Client: The target is a DprA winged helix domain-containing protein from Eubacteriales. Its site mixes oily helical surfaces with charged side chains and exposed backbone. How does a nanobody cover the former while satisfying the latter?

Target: MDEELFRHLVFLEKDSGIDMEEFIKLGYFIRCNDTVYRTEKLEEELKEFIEVKKESLFAAIKELGSAKDINKVMELAGIQQFITFSILADELVREGRIVKDKENICLLK

Starting nanobody: QVQLQESGGGLVQAGGSLRLSCAASGFTLSTNVVGWYRQAPGKEREFVAWIVGIFYLKYADSVKGRFTISRDNAKNTVYLQMNSLKPEDTAVYYCARRDLFSRDTNWYWGQGTQVTVSS

The two are predicted to dock like this:
């Protein structure tokens, strides 16, 4: 499970450039007739990917004291794509672990 | 069924503004791709804007710089602020969502709200 596959799952782009046959071989998808379905393996690995990356993001924000420099936060968290950061930060806000104030992210006191 | 309720549509003169609201129930906005589509008479439904996560915004070229999508998690509501409206923006505007993390990859649509821009 990597950020490229994660991006595809988010946008479902017809011409995303991912190798669907490779991911079918890895067990992430099953093709039935002309329809491709997500597997339980994909769902389980997606949950793990989100949890691991979300905790890395929180730790990066905590170390830097804020997320004002998004590029530094992403680099420290090992997050390469802005969409990954955006989704995981949203989860941290929903969980009450960080706060969004306009365009800024702050730790909860 | 997931509930999406659009509001805020109406008749407005060219150059005017409207703010559409999409009240969501039965799901959490943060775990979904949420956005706006529109369908003008005799045309196919087209993408207007998405909001994904806390900061990722995407707009159709035709509305970029005039429309702003935003979200209020406390109210479980997505907004579309439409400024500098043109007659070609006349359409039924639909709120839509798709779950990010489930095996269900379907788009779910609201009932739509009519926006009419007179010249």
């Amino acid at each position: 499970m990597d950020e490229e596959l994660f991006r595809h799952l988010v946008f479902l782009e017809k011409d995303s450039g991912i190798d669907m046959e490779e991911f079918i071989k890895l067990g992430y998808f099953i093709r039935c007739n002309d329809t491709v379905y997500r597997t339980e393996k994909l769902e389980e690995e997606l949950k793990e990917f989100i949890e691991v990356k979300k905790e890395s993001l929180f730790a990066a924000i905590k170390e830097l004291g804020s997320a004002k420099d998004i590029n530094k936060v992403m680099e420290l968290a090992g997050i390469q794509q802005f969409i990954t950061f955006s989704i995981l930060a949203d989860e941290l806000v929903r969980e009450g672990r960080i706060v969004k104030d306009k365009e800024n992210i702050c730790l909860l006191k | 069924q997931v509930q999406l309720q659009e509001s805020g549509g109406g008749l407005v003169q060219a150059g005017g503004s409207l703010r559409l609201s999409c009240a969501a129930s039965g799901f959490t906005l943060s775990t979904n791709v949420v956005g706006w589509y529109r369908q003008a008479p005799g045309k196919e439904r087209e993408f207007v804007a998405w909001i994904v996560g806390i900061f990722y915004l995407k707009y159709a070229d035709s509305v970029k710089g005039r429309f702003t999508i935003s979200r209020d998690n406390a109210k479980n509501t997505v907004y579309l602020q439409m400024n500098s409206l043109k007659p070609e923006d006349t359409a039924v505007y639909y709120c839509a969502r798709r779950d990010l993390f489930s095996r269900d990859t379907n788009w779910y649509w609201g009932q739509g709200t009519q926006v009419t821009v007179s010249s």

Consultant: We can compare each step with the reference, the best design so far. All structures and binding effects are computed, not measured. Numbering is sequential along each chain, rather than by an antibody scheme.

Client: Does R98F, in CDR3, improve recognition of the target?

Consultant: No, predicted recognition worsens. Arginine hydrogen-bonds to the backbone of target L9 and V10 and rests against L12. Phenylalanine's side chain cannot donate such bonds, though its placement is too uncertain to interpret.

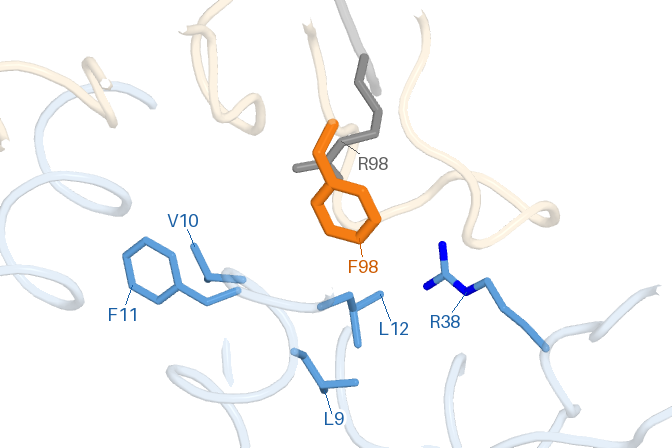
R98F near target L9, V10 and L12, with the old side chain gray, the new orange and the target blue. The close-ups each come from a single predicted structure, whose polar contacts are dashed; some don't hold up in repeat predictions, and the text doesn't count them.

Client: Does T31N in CDR1, with F55W in CDR2, reduce affinity?

Consultant: No, predicted affinity increases, and the pair becomes the reference. Tryptophan keeps target F82, F85, K100 and I105, trading E103 for I70 and A89. Binder position 31 only grazes the target either way. The larger ring may cover this patch better, but neither replacement is isolated.

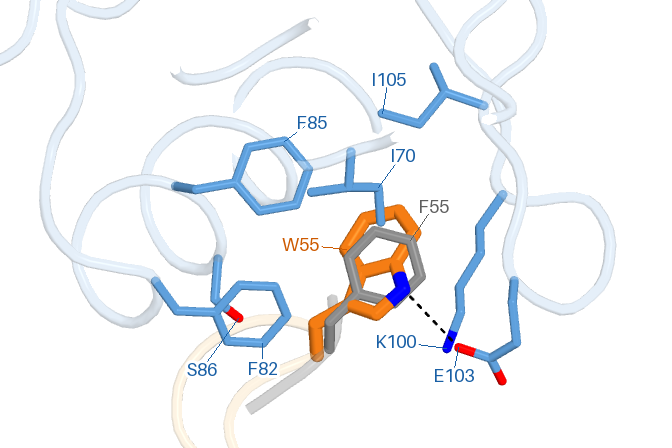
F55W among target I70, F82, F85 and K100.

Client: Is R98I enhancing, neutral or detrimental for affinity?

Consultant: Strongly detrimental, in the prediction. The reference's arginine bonds to the backbone of target V10 and F11. Isoleucine has no equivalent donor, a plausible cost, although its position cannot be modelled reliably.

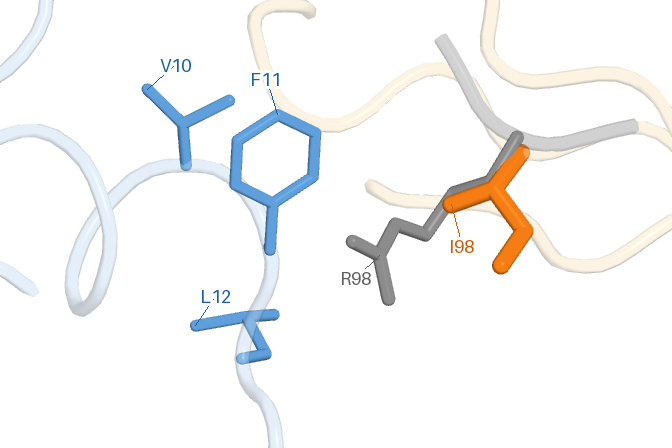
R98I laid onto the reference pose, near target V10, F11 and L12.

Client: Do R103Q and T105V, together in CDR3, do anything to binding?

Consultant: Yes, they are predicted to weaken it. Glutamine gives up the salt bridge to target E43. Valine still touches target L12 and R38 but lacks threonine's hydroxyl, which bonds to the V36 backbone. Either loss could matter.

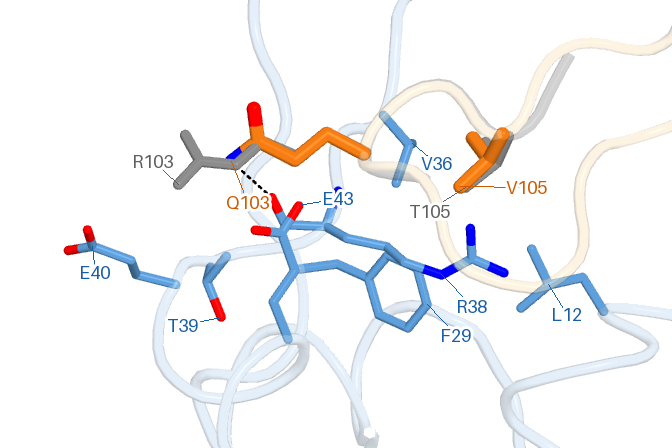
R103Q and T105V near target V36, R38 and E43.

Client: Does G53Q, in CDR2, make the binder stickier?

Consultant: No, about equally sticky as modelled, so glycine stays. Glutamine adds hydrogen bonds to target S86 and D90, but binder V52 and I54 lose their backbone bonds to S86, perhaps cancelling the gain.

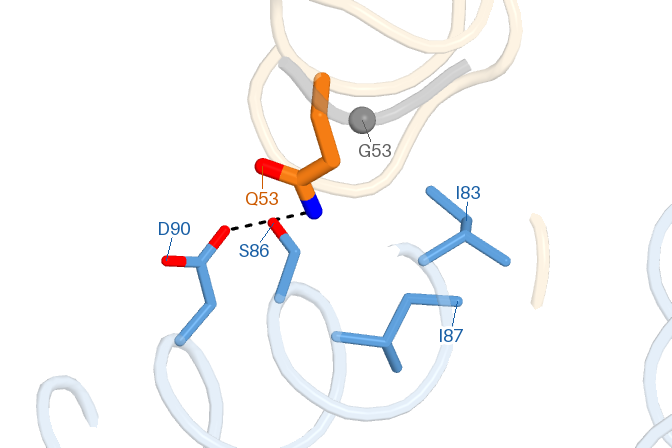
G53Q near target S86 and D90, with the old binder laid onto the new pose.

Client: Does S30K, in CDR1, improve recognition?

Consultant: No, computed recognition worsens. Serine only brushes target D90 and R94, whereas lysine lies against R94. Bringing two positive groups together may be the cost.

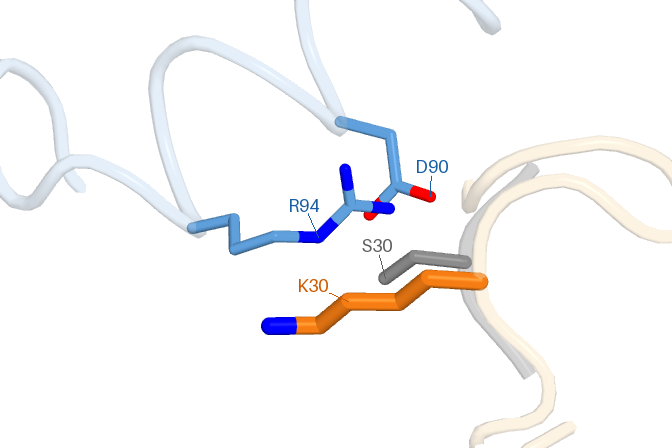
S30K beside target D90 and R94.

Client: Does D99G, in CDR3, reduce affinity?

Consultant: No, predicted affinity rises sharply, and G99 joins the reference. Aspartate hardly reaches target R38, while glycine's backbone hydrogen-bonds to it. Binder R98 and R103 also gain bonds to the target backbone, at L12 and R38 respectively. Glycine's small size and flexibility may let the loop settle closer.

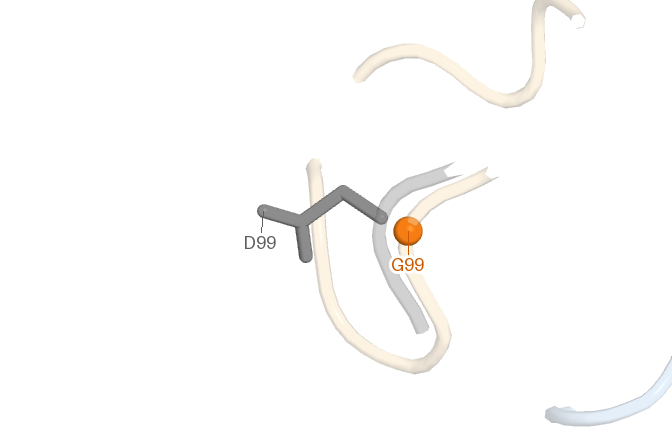
D99G, with no target residue close enough to draw.

Client: How would you classify L100T with T105A, both in CDR3?

Consultant: Strongly detrimental to predicted affinity. T100 still meets target V10 and I87, but is more polar and loses the backbone bond to R38. Alanine gives up both bonds to target V36 and nearly all packing against L12, F29, V36 and R38. The two effects cannot be separated.

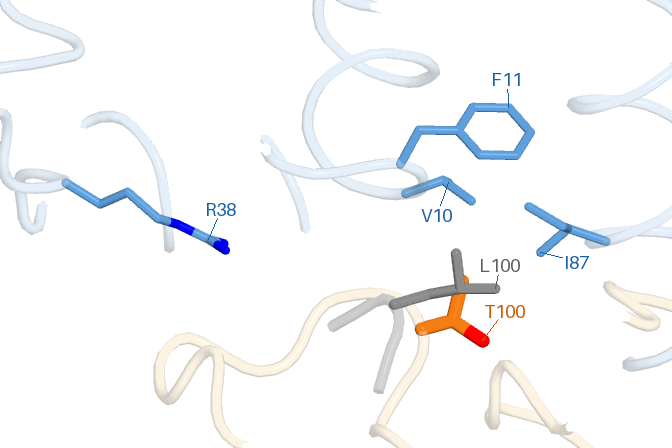
L100T near target V10, R38 and I87.

Client: Does L100I alone do anything to binding?

Consultant: Yes, it weakens modelled binding. Contact with target V10 and I87 survives, but the backbone bond to R38 goes, and binder F101 leaves target F6 and V10. Isoleucine, like threonine, branches next to the backbone, which may suit this loop poorly.

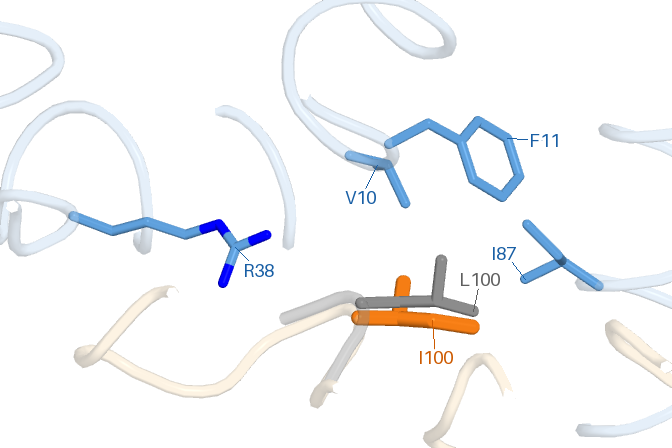
L100I near target V10, R38 and I87.

Client: Does L29A, in CDR1, make the binder stickier?

Consultant: No, less sticky, by prediction. Neither residue touches the target steadily, yet binder N31 loses its bond to target E91, and binder I54 its bond to target S86. Leucine may support the loops from within.

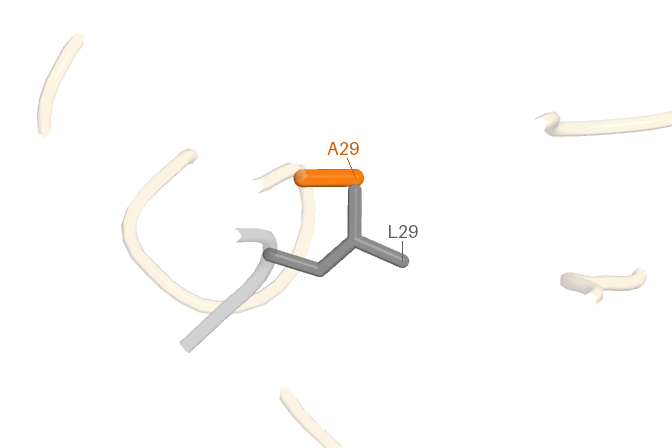
L29A, with no target residue close enough to draw.

Client: Does R98L improve recognition?

Consultant: No, predicted recognition is far worse. Leucine rests on target F11, but arginine's bonds to the F11 and L12 backbone vanish. Together with phenylalanine and isoleucine, this suggests that hydrophobic bulk cannot replace hydrogen-bond donors here.

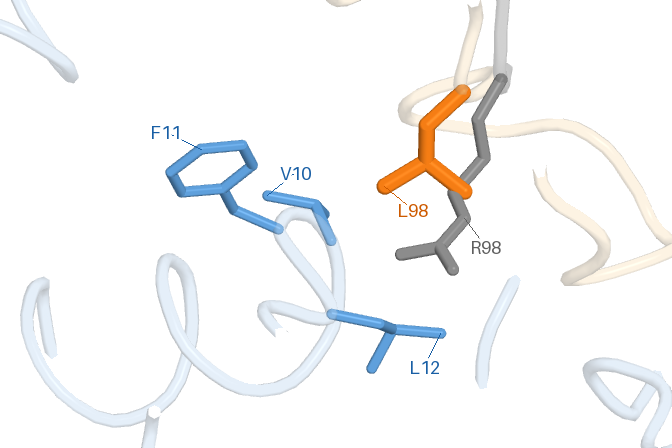
R98L beside target V10, F11 and L12.

Client: Does I54L, in CDR2, reduce affinity?

Consultant: No, computed affinity increases, and L54 enters the reference. It keeps target V93, K100 and a backbone bond to S86, while losing A89, D90 and the bond to K100. Binder W55 gains a bond to the backbone of target E103, which may help, but the contacts do not fully explain the gain.

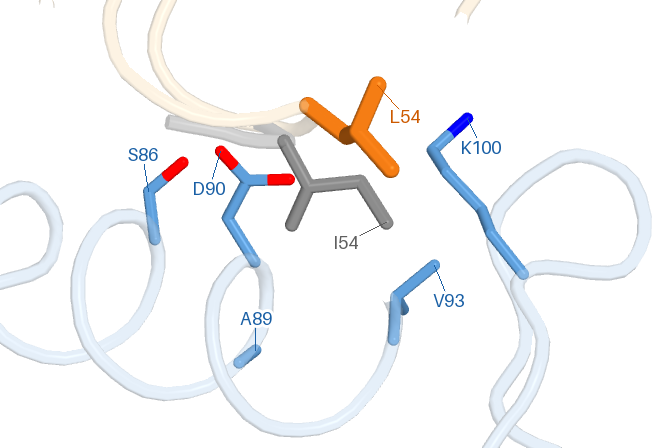
I54L among target S86, V93 and K100.

Client: Is R103L with T105I enhancing, neutral or detrimental?

Consultant: Detrimental to predicted affinity. Both new side chains still touch the target, but position 103 loses its salt bridge to target E43, and position 105 its bonds to target V36. Again, nonpolar contact seems a poor exchange, though the blame cannot be divided.

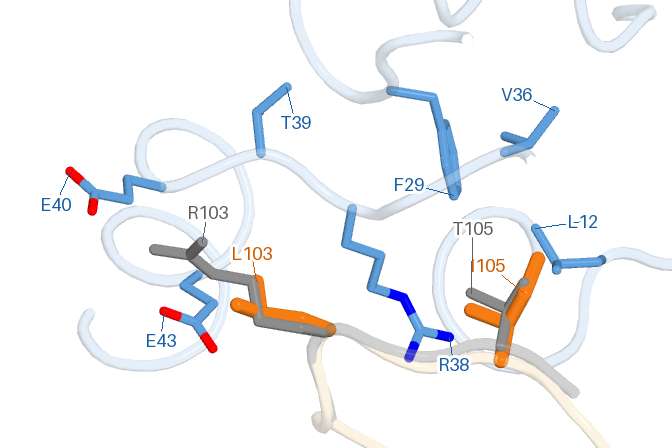
R103L and T105I near target V36, R38 and E43.

Client: Do W55D and L100W together do anything to binding?

Consultant: Yes, they greatly weaken predicted binding. Aspartate forms a salt bridge with target K100 but abandons F85, A89 and I105. W100 keeps leucine's contacts, while binder F101 loses target F6. Lost hydrophobic cover, crowding in CDR3, or both could be responsible.

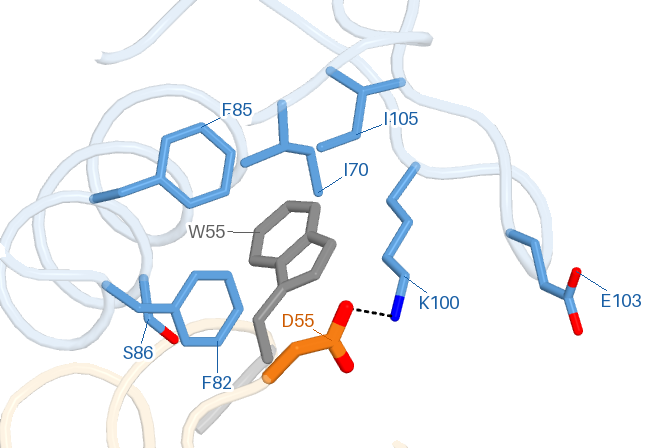
W55D among target F82, F85, K100 and I105.

Client: Does L54D make the binder stickier?

Consultant: No, it is predicted to be about equally sticky, so leucine stays. Aspartate pairs with target K100, but loses V93 and sits near the negative D90. These effects may balance.

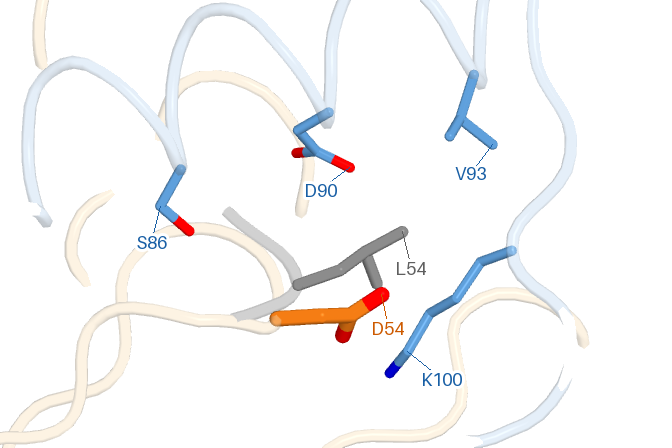
L54D near target D90, V93 and K100.

Client: Does F101L, in CDR3, improve recognition?

Consultant: No, modelled recognition is essentially unaffected, and phenylalanine stays. Its ring touches target F6, V10, I50 and I87, while leucine meets L46 and I50. This oily patch apparently accepts either shape.

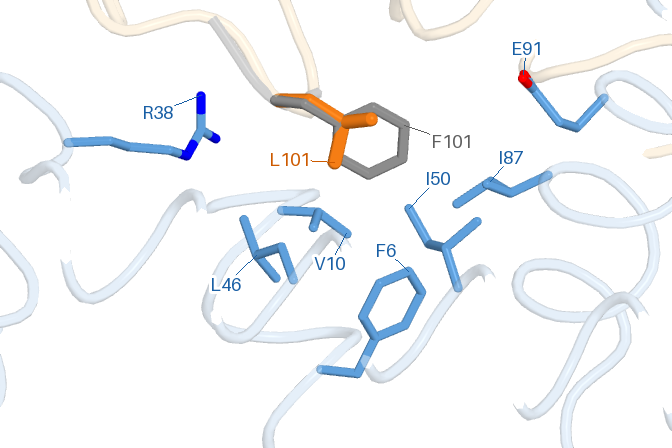
F101L among target F6, L46, I50 and I87.

Client: Does W55L reduce affinity?

Consultant: No, predicted affinity seems steady, and the reference keeps tryptophan. Leucine covers less, but retains target F82, K100 and the backbone bond to S86. Binder L54 gains contacts with target S86, A89 and D90, possibly compensating.

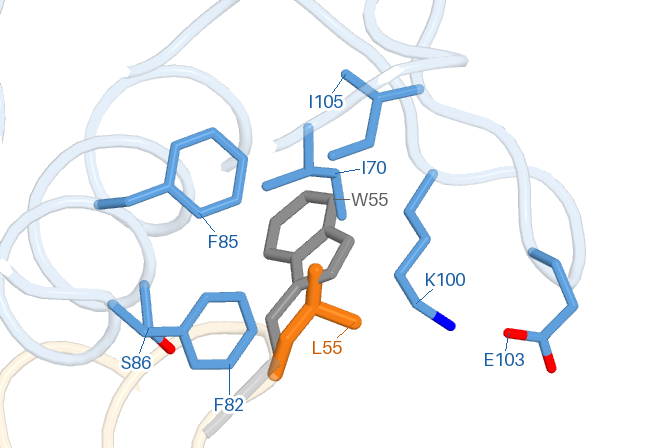
W55L near target F82, S86 and K100.

Client: How would you classify V52I, in CDR2?

Consultant: Neutral for computed affinity, so valine stays. Both residues sit against target F11, I83 and I87 and bond to S86 through their backbone. The extra carbon finds no new partner.

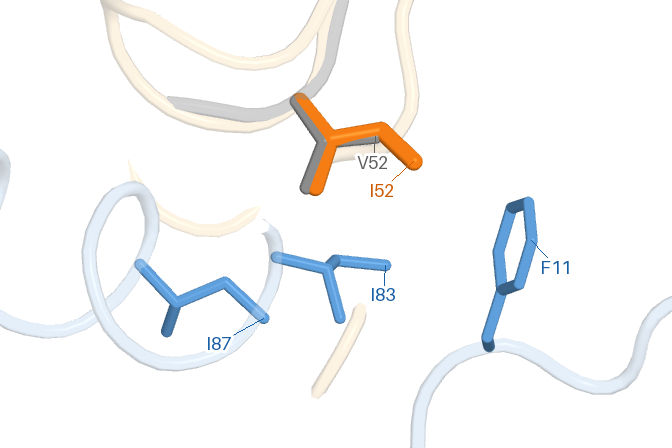
V52I against target F11, I83 and I87.

Client: Does G99L do anything to binding?

Consultant: Yes, it is expected to weaken it. The backbone bond to target R38 disappears, as does binder R98's bond to target L12. Since leucine and aspartate both trail glycine, having a side chain here seems to be the difficulty, more than charge alone.

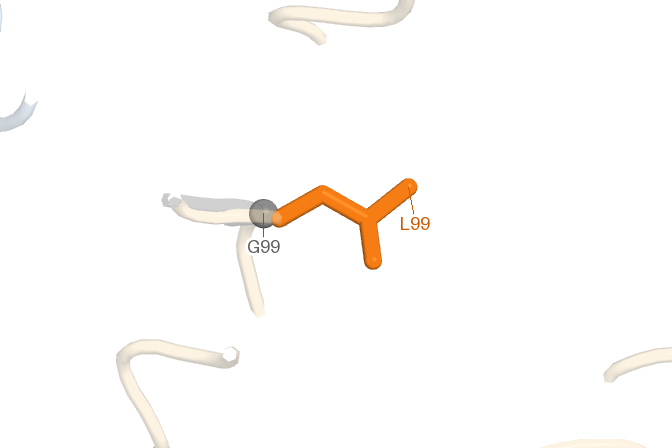
G99L, with no target residue close enough to draw.

Client: Which design ranks highest overall?

Consultant: The one carrying T31N, I54L, F55W and D99G, with a confidently modelled interface and far better predicted binding than the start.

Its sequence: QVQLQESGGGLVQAGGSLRLSCAASGFTLSNNVVGWYRQAPGKEREFVAWIVGLWYLKYADSVKGRFTISRDNAKNTVYLQMNSLKPEDTAVYYCARRGLFSRDTNWYWGQGTQVTVSS

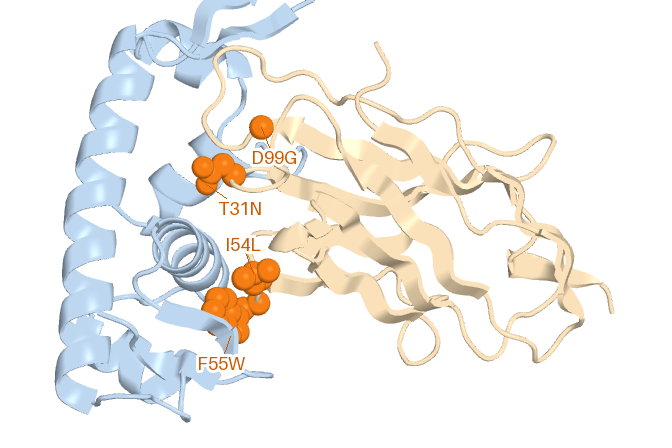
The final complex, with the target pale blue, the binder pale orange and changed side chains as orange spheres.

Client: What does this target want from a binder?

Consultant: In CDR3, the predictions favor hydrogen bonding beside hydrophobic packing. That means arginine at 98 for the target backbone around L12, glycine at 99 to approach target R38, leucine at 100 against target V10 and I87, and phenylalanine or leucine at 101 near target I50. They also favor keeping R103 for target E43 and T105 for target V36, though that evidence comes from paired replacements.

In CDR2, they favor backbone bonds to target S86, with valine or isoleucine at 52, leucine or aspartate at 54, and tryptophan or leucine at 55 over target F82. They disfavor hydrophobic replacements at binder position 98, larger residues at 99, branching next to the backbone at 100, lysine at 30, and trimming L29 to alanine, even though it makes no steady contact with the target.